Target: the flagellar secretion chaperone FliS from Gammaproteobacteria.

Target sequence: MYTKTGNSAYTAVSLDSQITGATPHQLIVLLYDGAINAMKRAEIYFQSGNIARRGEMISRAINIIDNGLRAGLDHEKGGKIAEELESLYDYISRTLLEANLNKSGEKLPHLIALMTGMAETWQAIAPQQKQVKHG

Starting minibinder sequence: MKKAEKKLKKLQKKVKNMSDDPKDQFKLVIELQGFIVSLKFELVKNEDDEEVVKEIEKIEKEARKLIENNPDLKKALMELFHLLYPQ

Predicted structure:
Amino acid sequence: MYTKTGNSAYTAVSLDSQITGATPHQLIVLLYDGAINAMKRAEIYFQSGNIARRGEMISRAINIIDNGLRAGLDHEKGGKIAEELESLYDYISRTLLEANLNKSGEKLPHLIALMTGMAETWQAIAPQQKQVKHG
Amino acid sequence: MKKAEKKLKKLQKKVKNMSDDPKDQFKLVIELQGFIVSLKFELVKNEDDEEVVKEIEKIEKEARKLIENNPDLKKALMELFHLLYPQ
């Protein structure tokens, strides 16, 4: 009974609650943060030799990148910039997969830096208004 | 590298001389964002050269500041964001 050991279901509900309250911009920033966090954890597991957790984190990052960030792009409205972003996402996703297959984490700092720089671009335009809500 | 610095200087001049017309501002932000993305491809290409990587990152940071320090360009970039992710 103690268990929130079905953590997947509990985690899914928590994430869905965040998404329900988030603006489109906040959602994309959250996806970046999730992918970057997974990549940083994978880096740790490369260093410690934990193959199972490494693969889990790499798969999580790839999922967020491919099924969140990449799939959300509107190529008709975004034009060339959408195509370029998709190419970057594709590179990062493929390189993450290769890192896991080749058991080499040496490119992860580079991939993390790329993702962080992309996230910072979108964070820089976030509204800085802190509004006092009713209550 | 000299090509990227030359492009940055051209963009700096365009921002300095930017018109008040939102259509012109939007075209400029597309050009700035395209340049920033191109610099990320240069990072990929040059990942093994720490000195080149640091120089590209410096240029990218300067390009991002052109947007961050300009309220009109920040607004235009948010418009571009909504075209990319219209949700």

Nothing here is measured: every structure and every effect on binding is a computed prediction.

## Variant 1: Q33N

In the Q33N variant, the predicted interaction with FliS is weakened relative to the starting design, which serves as the reference until a variant improves on it. Gln33, in binder helix 2, rests against target Ile81. Asparagine keeps the amide but is one methylene shorter and may not reach as well. The variant cannot be placed reliably on the target, so this explanation is tentative, and Gln33 is retained.

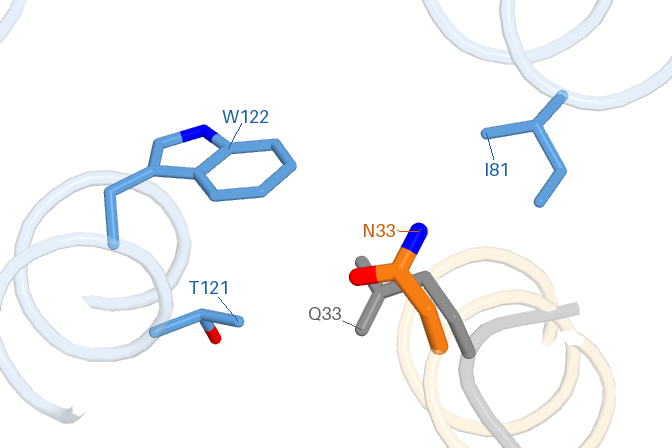
Q33N, with the old side chain in gray, the new one in orange, and target Ile81, Thr121 and Trp122 in blue. Only one of the repeated predictions is pictured each time, with dashes for its possible hydrogen bonds; some don't hold up in repeat predictions, and the text doesn't count them.

## Variant 2: L83F

L83F, applied to the reference, is predicted to yield a much looser binder. Leu83, in binder helix 4, lies against target Lys77, whereas the phenylalanine variant has no dependable modelled position on FliS. A rigid aromatic ring may fit this site less readily than an aliphatic chain. The edit is dropped.

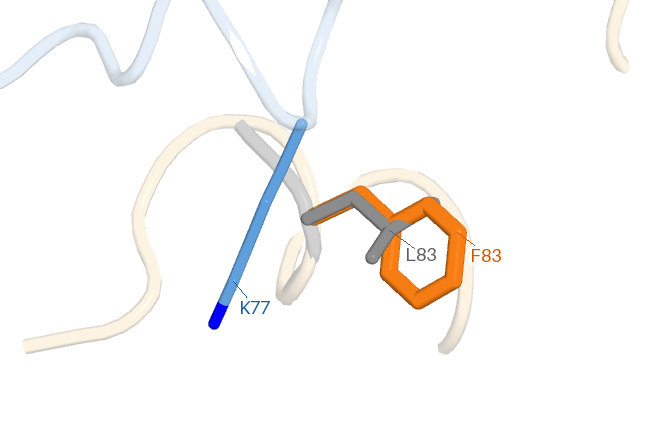
L83F beside target Lys77.

## Variant 3: L84F

Relative to the reference, L84F makes the modelled interaction weaker. Leu84, in binder helix 4, sits in a pocket formed by target Leu73, Gly78, Ile81, Ala82, Leu85 and Trp122, and its backbone hydrogen-bonds to that of target Asp74. The variant's binding geometry is uncertain, but since phenylalanine is also hydrophobic, size or shape is the likely difficulty. Leu84 stays.

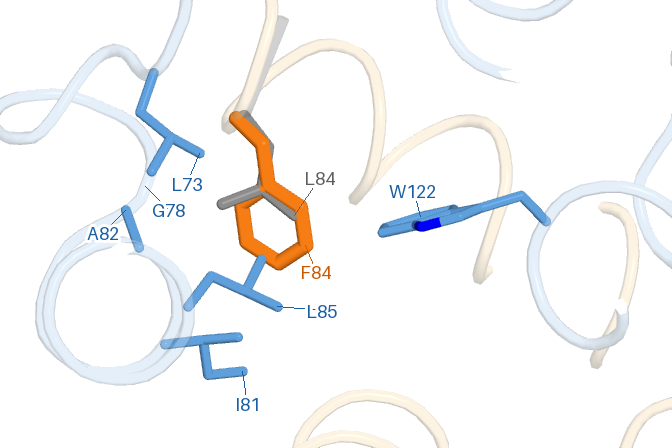
L84F among target Leu73, Gly78, Ile81, Ala82, Leu85 and Trp122.

## Variant 4: E47I

The E47I variant's affinity is estimated to be close to that of the reference. Glu47, in the binder loop after helix 2, hydrogen-bonds to target Tyr91 and His110 and forms a salt bridge with target Lys107. Isoleucine gives up these polar bonds but, like glutamate, lies against His110. That contact may be enough, or the exposed polar bonds may offer little advantage over bonds to water. The edit is not adopted.

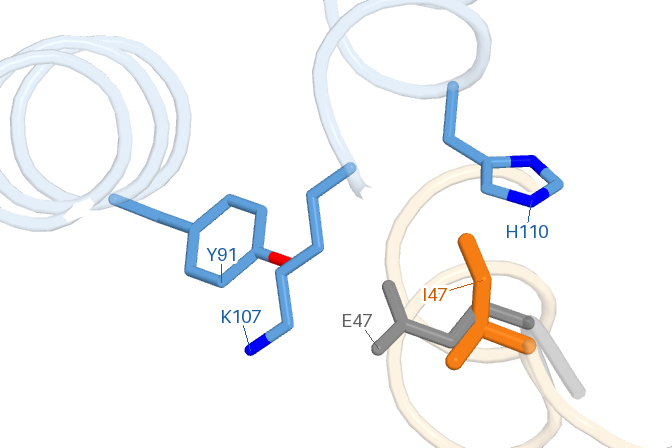
E47I with target Tyr91, Lys107 and His110.

## Variant 5: Y85R

If Y85R is introduced, binding is predicted to be impaired. Tyr85, in the binder's C-terminal loop, contacts target Ile28, Leu69, Gly72 and Leu73, and hydrogen-bonds to target Tyr89 and the Leu69 backbone. No trustworthy arrangement of the complex emerges with arginine. It can donate hydrogen bonds, but its charge probably suits these largely nonpolar surroundings poorly. Tyr85 is retained.

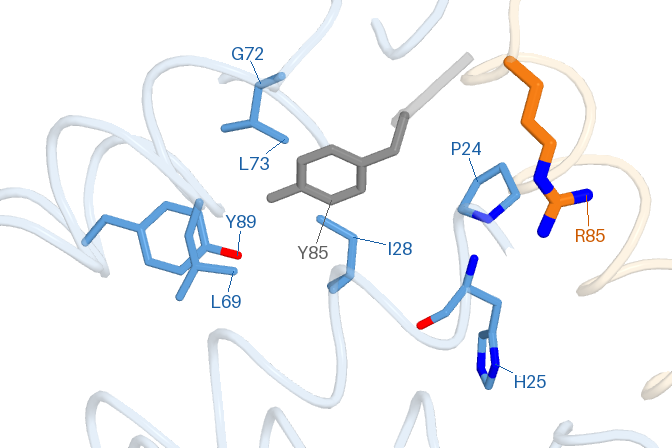
Y85R laid onto the reference pose, with target Ile28, Leu69, Gly72, Leu73 and Tyr89 among the residues drawn.

## Variant 6: Y85P

In the Y85P variant, the computed interaction is greatly weakened. Proline has neither the aromatic ring that meets target Ile28 and Leu73 nor a hydroxyl to offer target Leu69 and Tyr89. It also restricts the backbone directly after binder Leu84, which could disturb that residue's fit. The binder's placement is too uncertain to confirm either effect, and the edit is dropped.

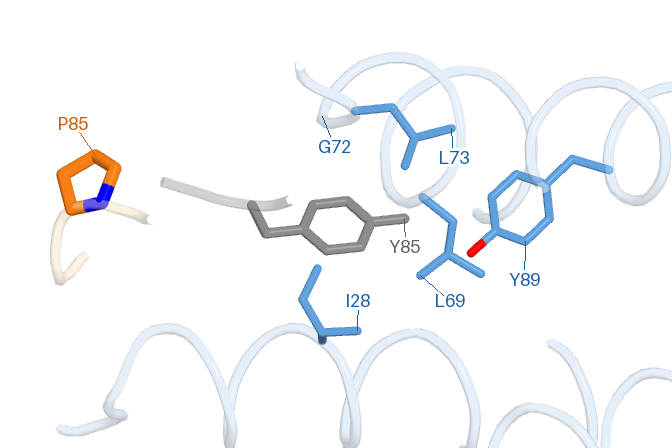
Y85P laid onto the reference pose, with target Ile28, Leu69, Gly72, Leu73 and Tyr89.

## Variant 7: L80V

Applied to the reference, L80V is expected to yield a looser binder. Leu80, in binder helix 4, leans on target Ile81, which the shorter valine only grazes. The hydrogen bond from binder Glu47 to target His110 and the contact of binder Phe81 with target Pro24 also disappear. Reduced reach is a plausible cause, perhaps compounded by valine's lower helix propensity. Leu80 stays.

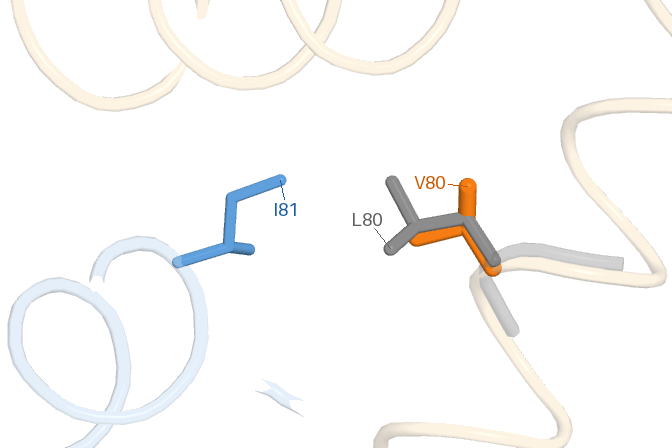
L80V beside target Ile81.

## Variant 8: L84M

Compared with the reference, L84M makes the predicted interaction weaker. Methionine keeps the backbone hydrogen bond to target Asp74 and still meets target Ile81, Ala82, Leu85 and Trp122, but no longer Leu73 or Gly78. Binder Glu47 also loses its hydrogen bond to target His110, and binder Phe81 its contact with target Pro24. The unbranched chain seems to fill the pocket less completely, although the losses elsewhere may also matter. The reference is unchanged.

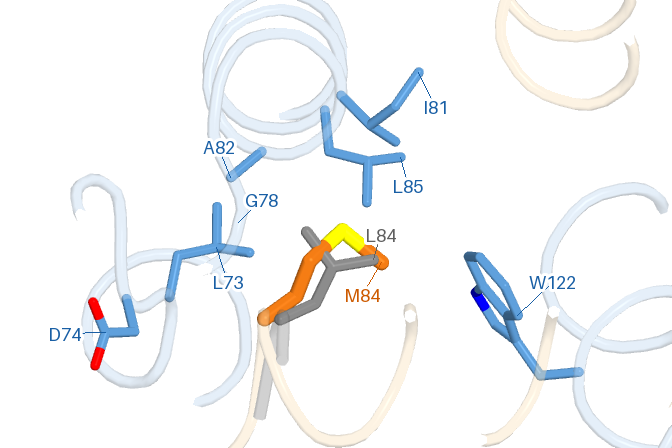
L84M with target Leu73, Asp74, Gly78, Ile81, Ala82, Leu85 and Trp122.

## Variant 9: L43R

The L43R variant's affinity is estimated to be much higher than that of the reference. Leu43, in binder helix 2, touches target Leu114. Arginine instead hydrogen-bonds to target His110, while binder Glu47 loses its own hydrogen bond to that residue. A long chain with a polar tip may suit this boundary between nonpolar and polar surface, though an exchange of hydrogen-bond partners does not fully explain so large a gain. L43R is carried forward as the new reference.

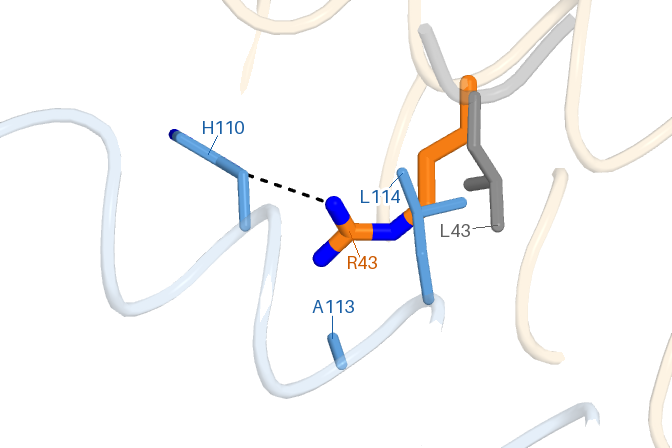
L43R with target His110, Ala113 and Leu114.

## Variant 10: E47G

If E47G is introduced, the prediction is a large impairment of binding. In the new reference, binder Glu47 hydrogen-bonds to target Tyr91, pairs with target Lys107 and rests on target His110. Glycine makes no persistent contact, and binder Val44 loses a contact with target Leu114. Isoleucine was tolerated here without polar bonds, albeit before L43R, so lost side-chain bulk or a more flexible loop is a likelier cause than lost charge alone. Glu47 is retained.

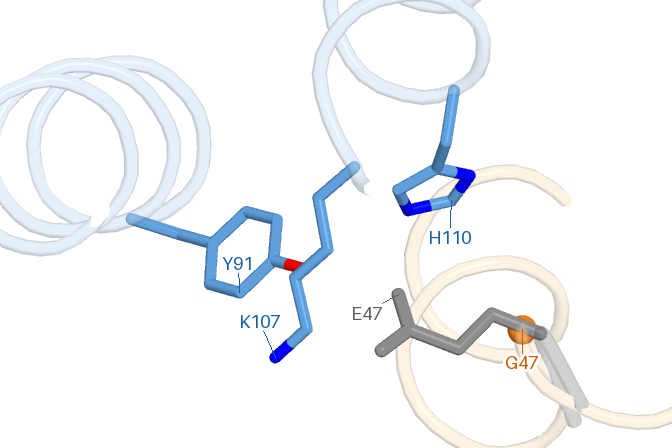
E47G with target Tyr91, Lys107 and His110.

## Variant 11: V37L

In the V37L variant, the modelled interaction is strengthened. Val37, in binder helix 2, contacts only target Glu84. Leucine keeps that contact and extends to Ile81 and Leu85 on the same target helix. The longer side chain probably buries hydrophobic surface that valine cannot reach, next to the pocket holding binder Leu84. The edit is kept, and the reference becomes V37L/L43R.

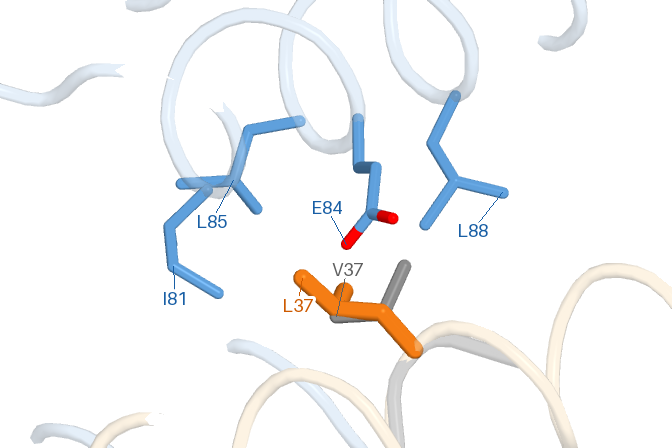
V37L with target Ile81, Glu84, Leu85 and Leu88.

## Variant 12: K40L

K40L, applied to this reference, yields a binder predicted to be looser. Lys40, in binder helix 2, lies across target Leu88, Leu114 and Met118, and leucine loses the Met118 contact. New interactions elsewhere do not compensate: binder Gln33 meets target Ile81, binder Arg64 meets target Gly117, and binder Arg43 hydrogen-bonds to the backbone of target Ala113. Lysine's long methylene chain appears to serve as a nonpolar surface whose reach matters more than added hydrophobicity. Lys40 stays.

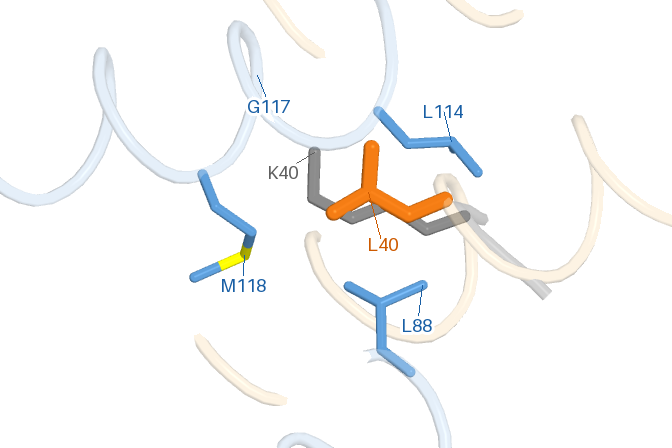
K40L with target Leu88, Leu114, Gly117 and Met118.

## Variant 13: I30V

Relative to the reference, I30V makes the computed interaction neither stronger nor weaker. Ile30, in binder helix 2, only brushes target Ile81, while valine, despite being smaller, settles against it. The contact seems too peripheral for the choice between these similar β-branched residues to matter. The edit is not carried forward.

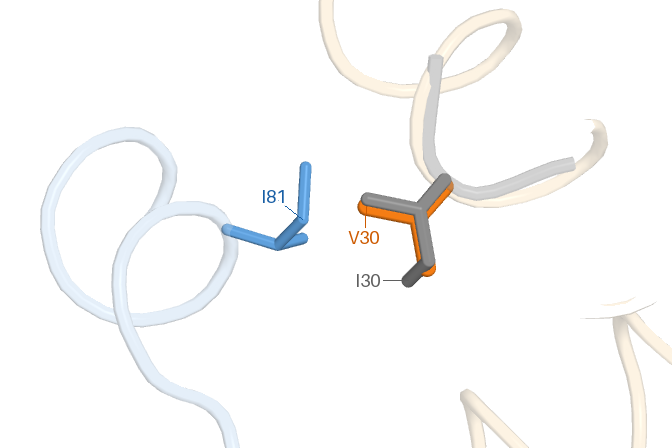
I30V beside target Ile81.

## Variant 14: F41M

The F41M variant's estimated affinity is lower than that of the reference. Phe41, in binder helix 2, covers target Glu84, Ser87 and Leu88. Methionine retains only a glancing contact with Leu88, and binder Glu47 no longer rests on target His110. A broad, rigid ring probably covers this helical surface better than a narrow, flexible chain. Phe41 is retained.

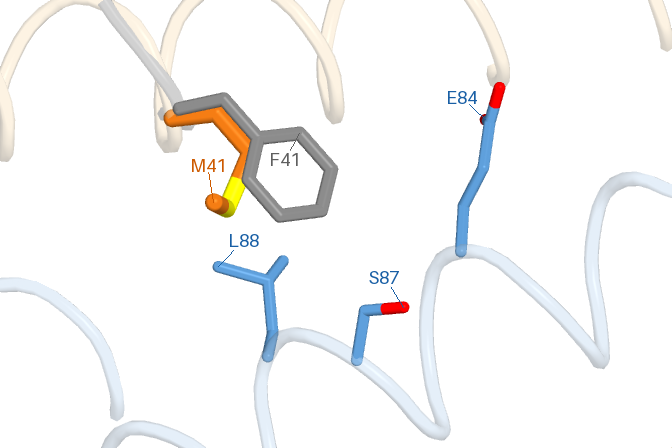
F41M with target Glu84, Ser87 and Leu88.

## Variant 15: L84M

If L84M is introduced into the V37L/L43R reference, essentially no change in binding is predicted. Methionine keeps the backbone bond to target Asp74 and contacts with target Ile81, Ala82 and Leu85, but loses Leu73, Gly78 and Trp122. Binder Gln33 gains a contact with target Ile81, and binder Phe81 parts from target Pro24. The same edit was unfavorable in the starting design, so its cost appears to depend on background, for reasons the contacts leave unclear. Leu84 stays.

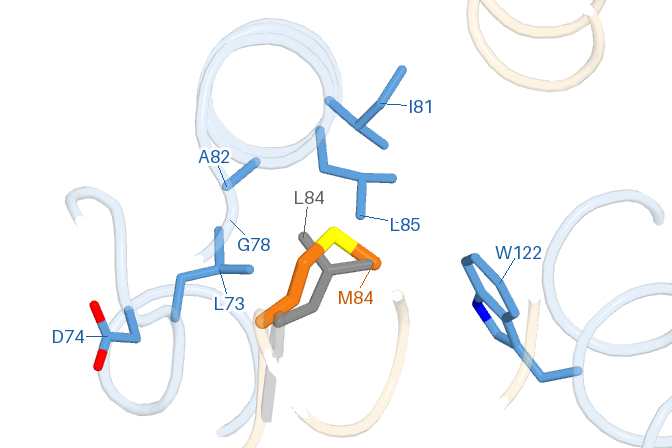
L84M among target Leu73, Asp74, Gly78, Ile81, Ala82, Leu85 and Trp122.

## Variant 16: L83M

In the L83M variant, the predicted interaction is preserved. Methionine lies against target Lys77 as leucine does, and binder Glu47 gains side-chain packing with target Lys107. Taken with L83F, this suggests that the position accepts an adaptable nonpolar chain more readily than an aromatic ring. The reference keeps Leu83.

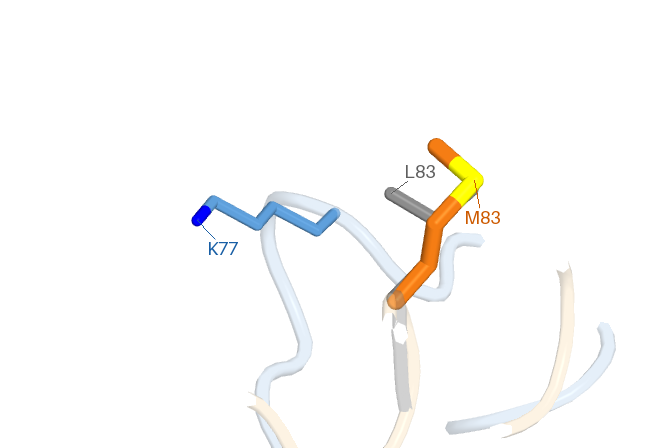
L83M beside target Lys77.

## Variant 17: V44I

V44I yields a binder predicted to be equivalent to the reference. Val44, in binder helix 2, sits against target Tyr91. Isoleucine keeps this contact and also engages target Leu114, while binder Gln33 picks up target Ile81. The added contacts bring no evident benefit, possibly because binder Lys40 already covers part of Leu114. The edit is not adopted.

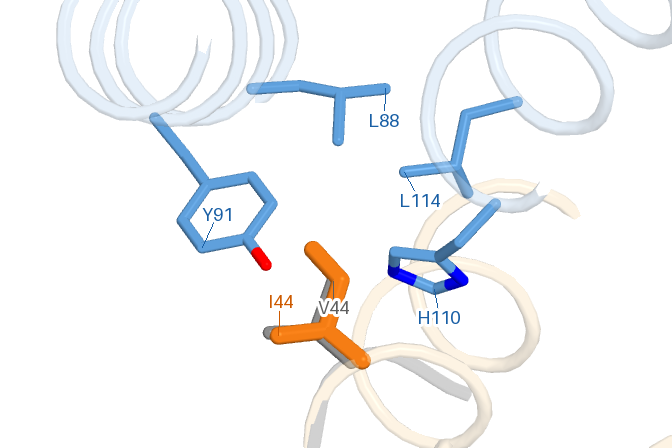
V44I with target Leu88, Tyr91, His110 and Leu114.

## Variant 18: F81Y

Relative to the reference, F81Y makes the modelled interaction much weaker. Phe81, in binder helix 4, nestles among target Pro24, His25, Ile28 and Trp122. Tyrosine keeps only Trp122 of these and touches target Ile125 instead, while binder Leu80 loses target Ile81. The added hydroxyl probably lacks room or a polar partner, displacing the ring and disturbing the neighboring residue. Phe81 is retained.

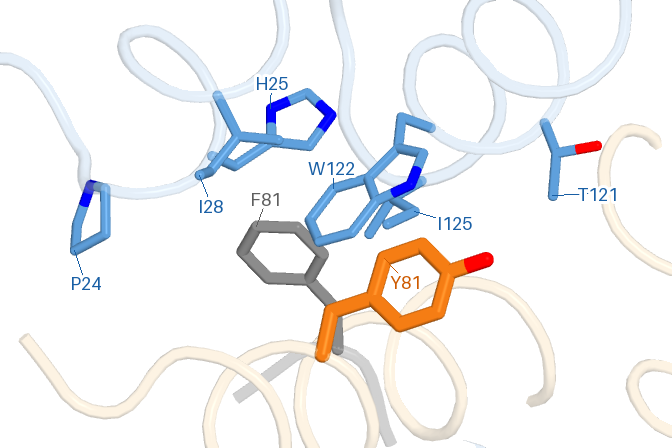
F81Y with target Pro24, His25, Ile28, Thr121, Trp122 and Ile125.

## Variant 19: Y85K

The Y85K variant's affinity is estimated to be far below that of the reference. Lysine puts a flexible, charged chain where binder Tyr85 fits against target Ile28, Leu69, Gly72 and Leu73 and hydrogen-bonds to Leu69 and Tyr89. As with arginine and proline, no well-defined complex is obtained. Together these variants suggest that the site favors a neutral ring with a hydrogen-bonding tip. The edit is dropped.

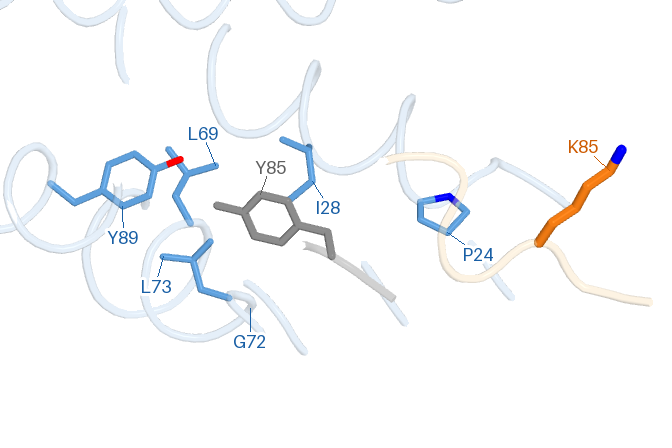
Y85K laid onto the reference pose, with target Pro24, Ile28, Leu69, Gly72, Leu73 and Tyr89.

## Final design

The best design is V37L/L43R, which has a confidently modelled interface and is predicted to bind FliS much more strongly than the starting design.

Final sequence: MKKAEKKLKKLQKKVKNMSDDPKDQFKLVIELQGFILSLKFERVKNEDDEEVVKEIEKIEKEARKLIENNPDLKKALMELFHLLYPQ

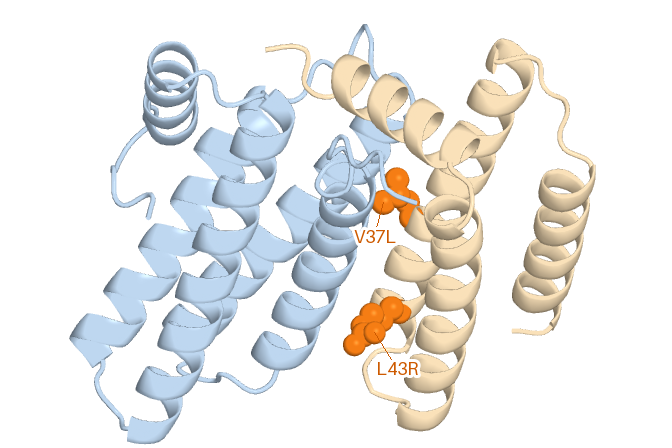
The final complex, with the target in pale blue, the binder in pale orange and the V37L/L43R side chains as orange spheres.

## What the predictions favor

In binder helix 4 and the following loop, the predictions favor closely fitted, uncharged side chains. These are phenylalanine at 81 against target Pro24, His25, Ile28 and Trp122, leucine at 84 in the pocket beside target Leu73 and Leu85, and tyrosine at 85 bonded to target Leu69 and Tyr89. Binder position 80 benefits from leucine's reach to target Ile81, and position 83 accepts leucine or methionine. Features to avoid are a ring hydroxyl at 81, phenylalanine at 83 or 84, and a positive charge or proline at 85. Methionine at 84 is neutral at best.

Along binder helix 2, the predictions favor reach and coverage. The gains come from leucine at 37, which extends to target Ile81 and Leu85, and from arginine at 43. That arginine hydrogen-bonds to target His110 when introduced but lies against target Leu114 in the final model, so its benefit cannot be assigned to one bond. Binder Gln33, Lys40 and Phe41 each fare better than the shorter or narrower replacement tried, whereas positions 30 and 44 accept either valine or isoleucine. In the adjoining binder loop, position 47 appears to need a side chain that can rest on target His110, and glycine is best avoided there.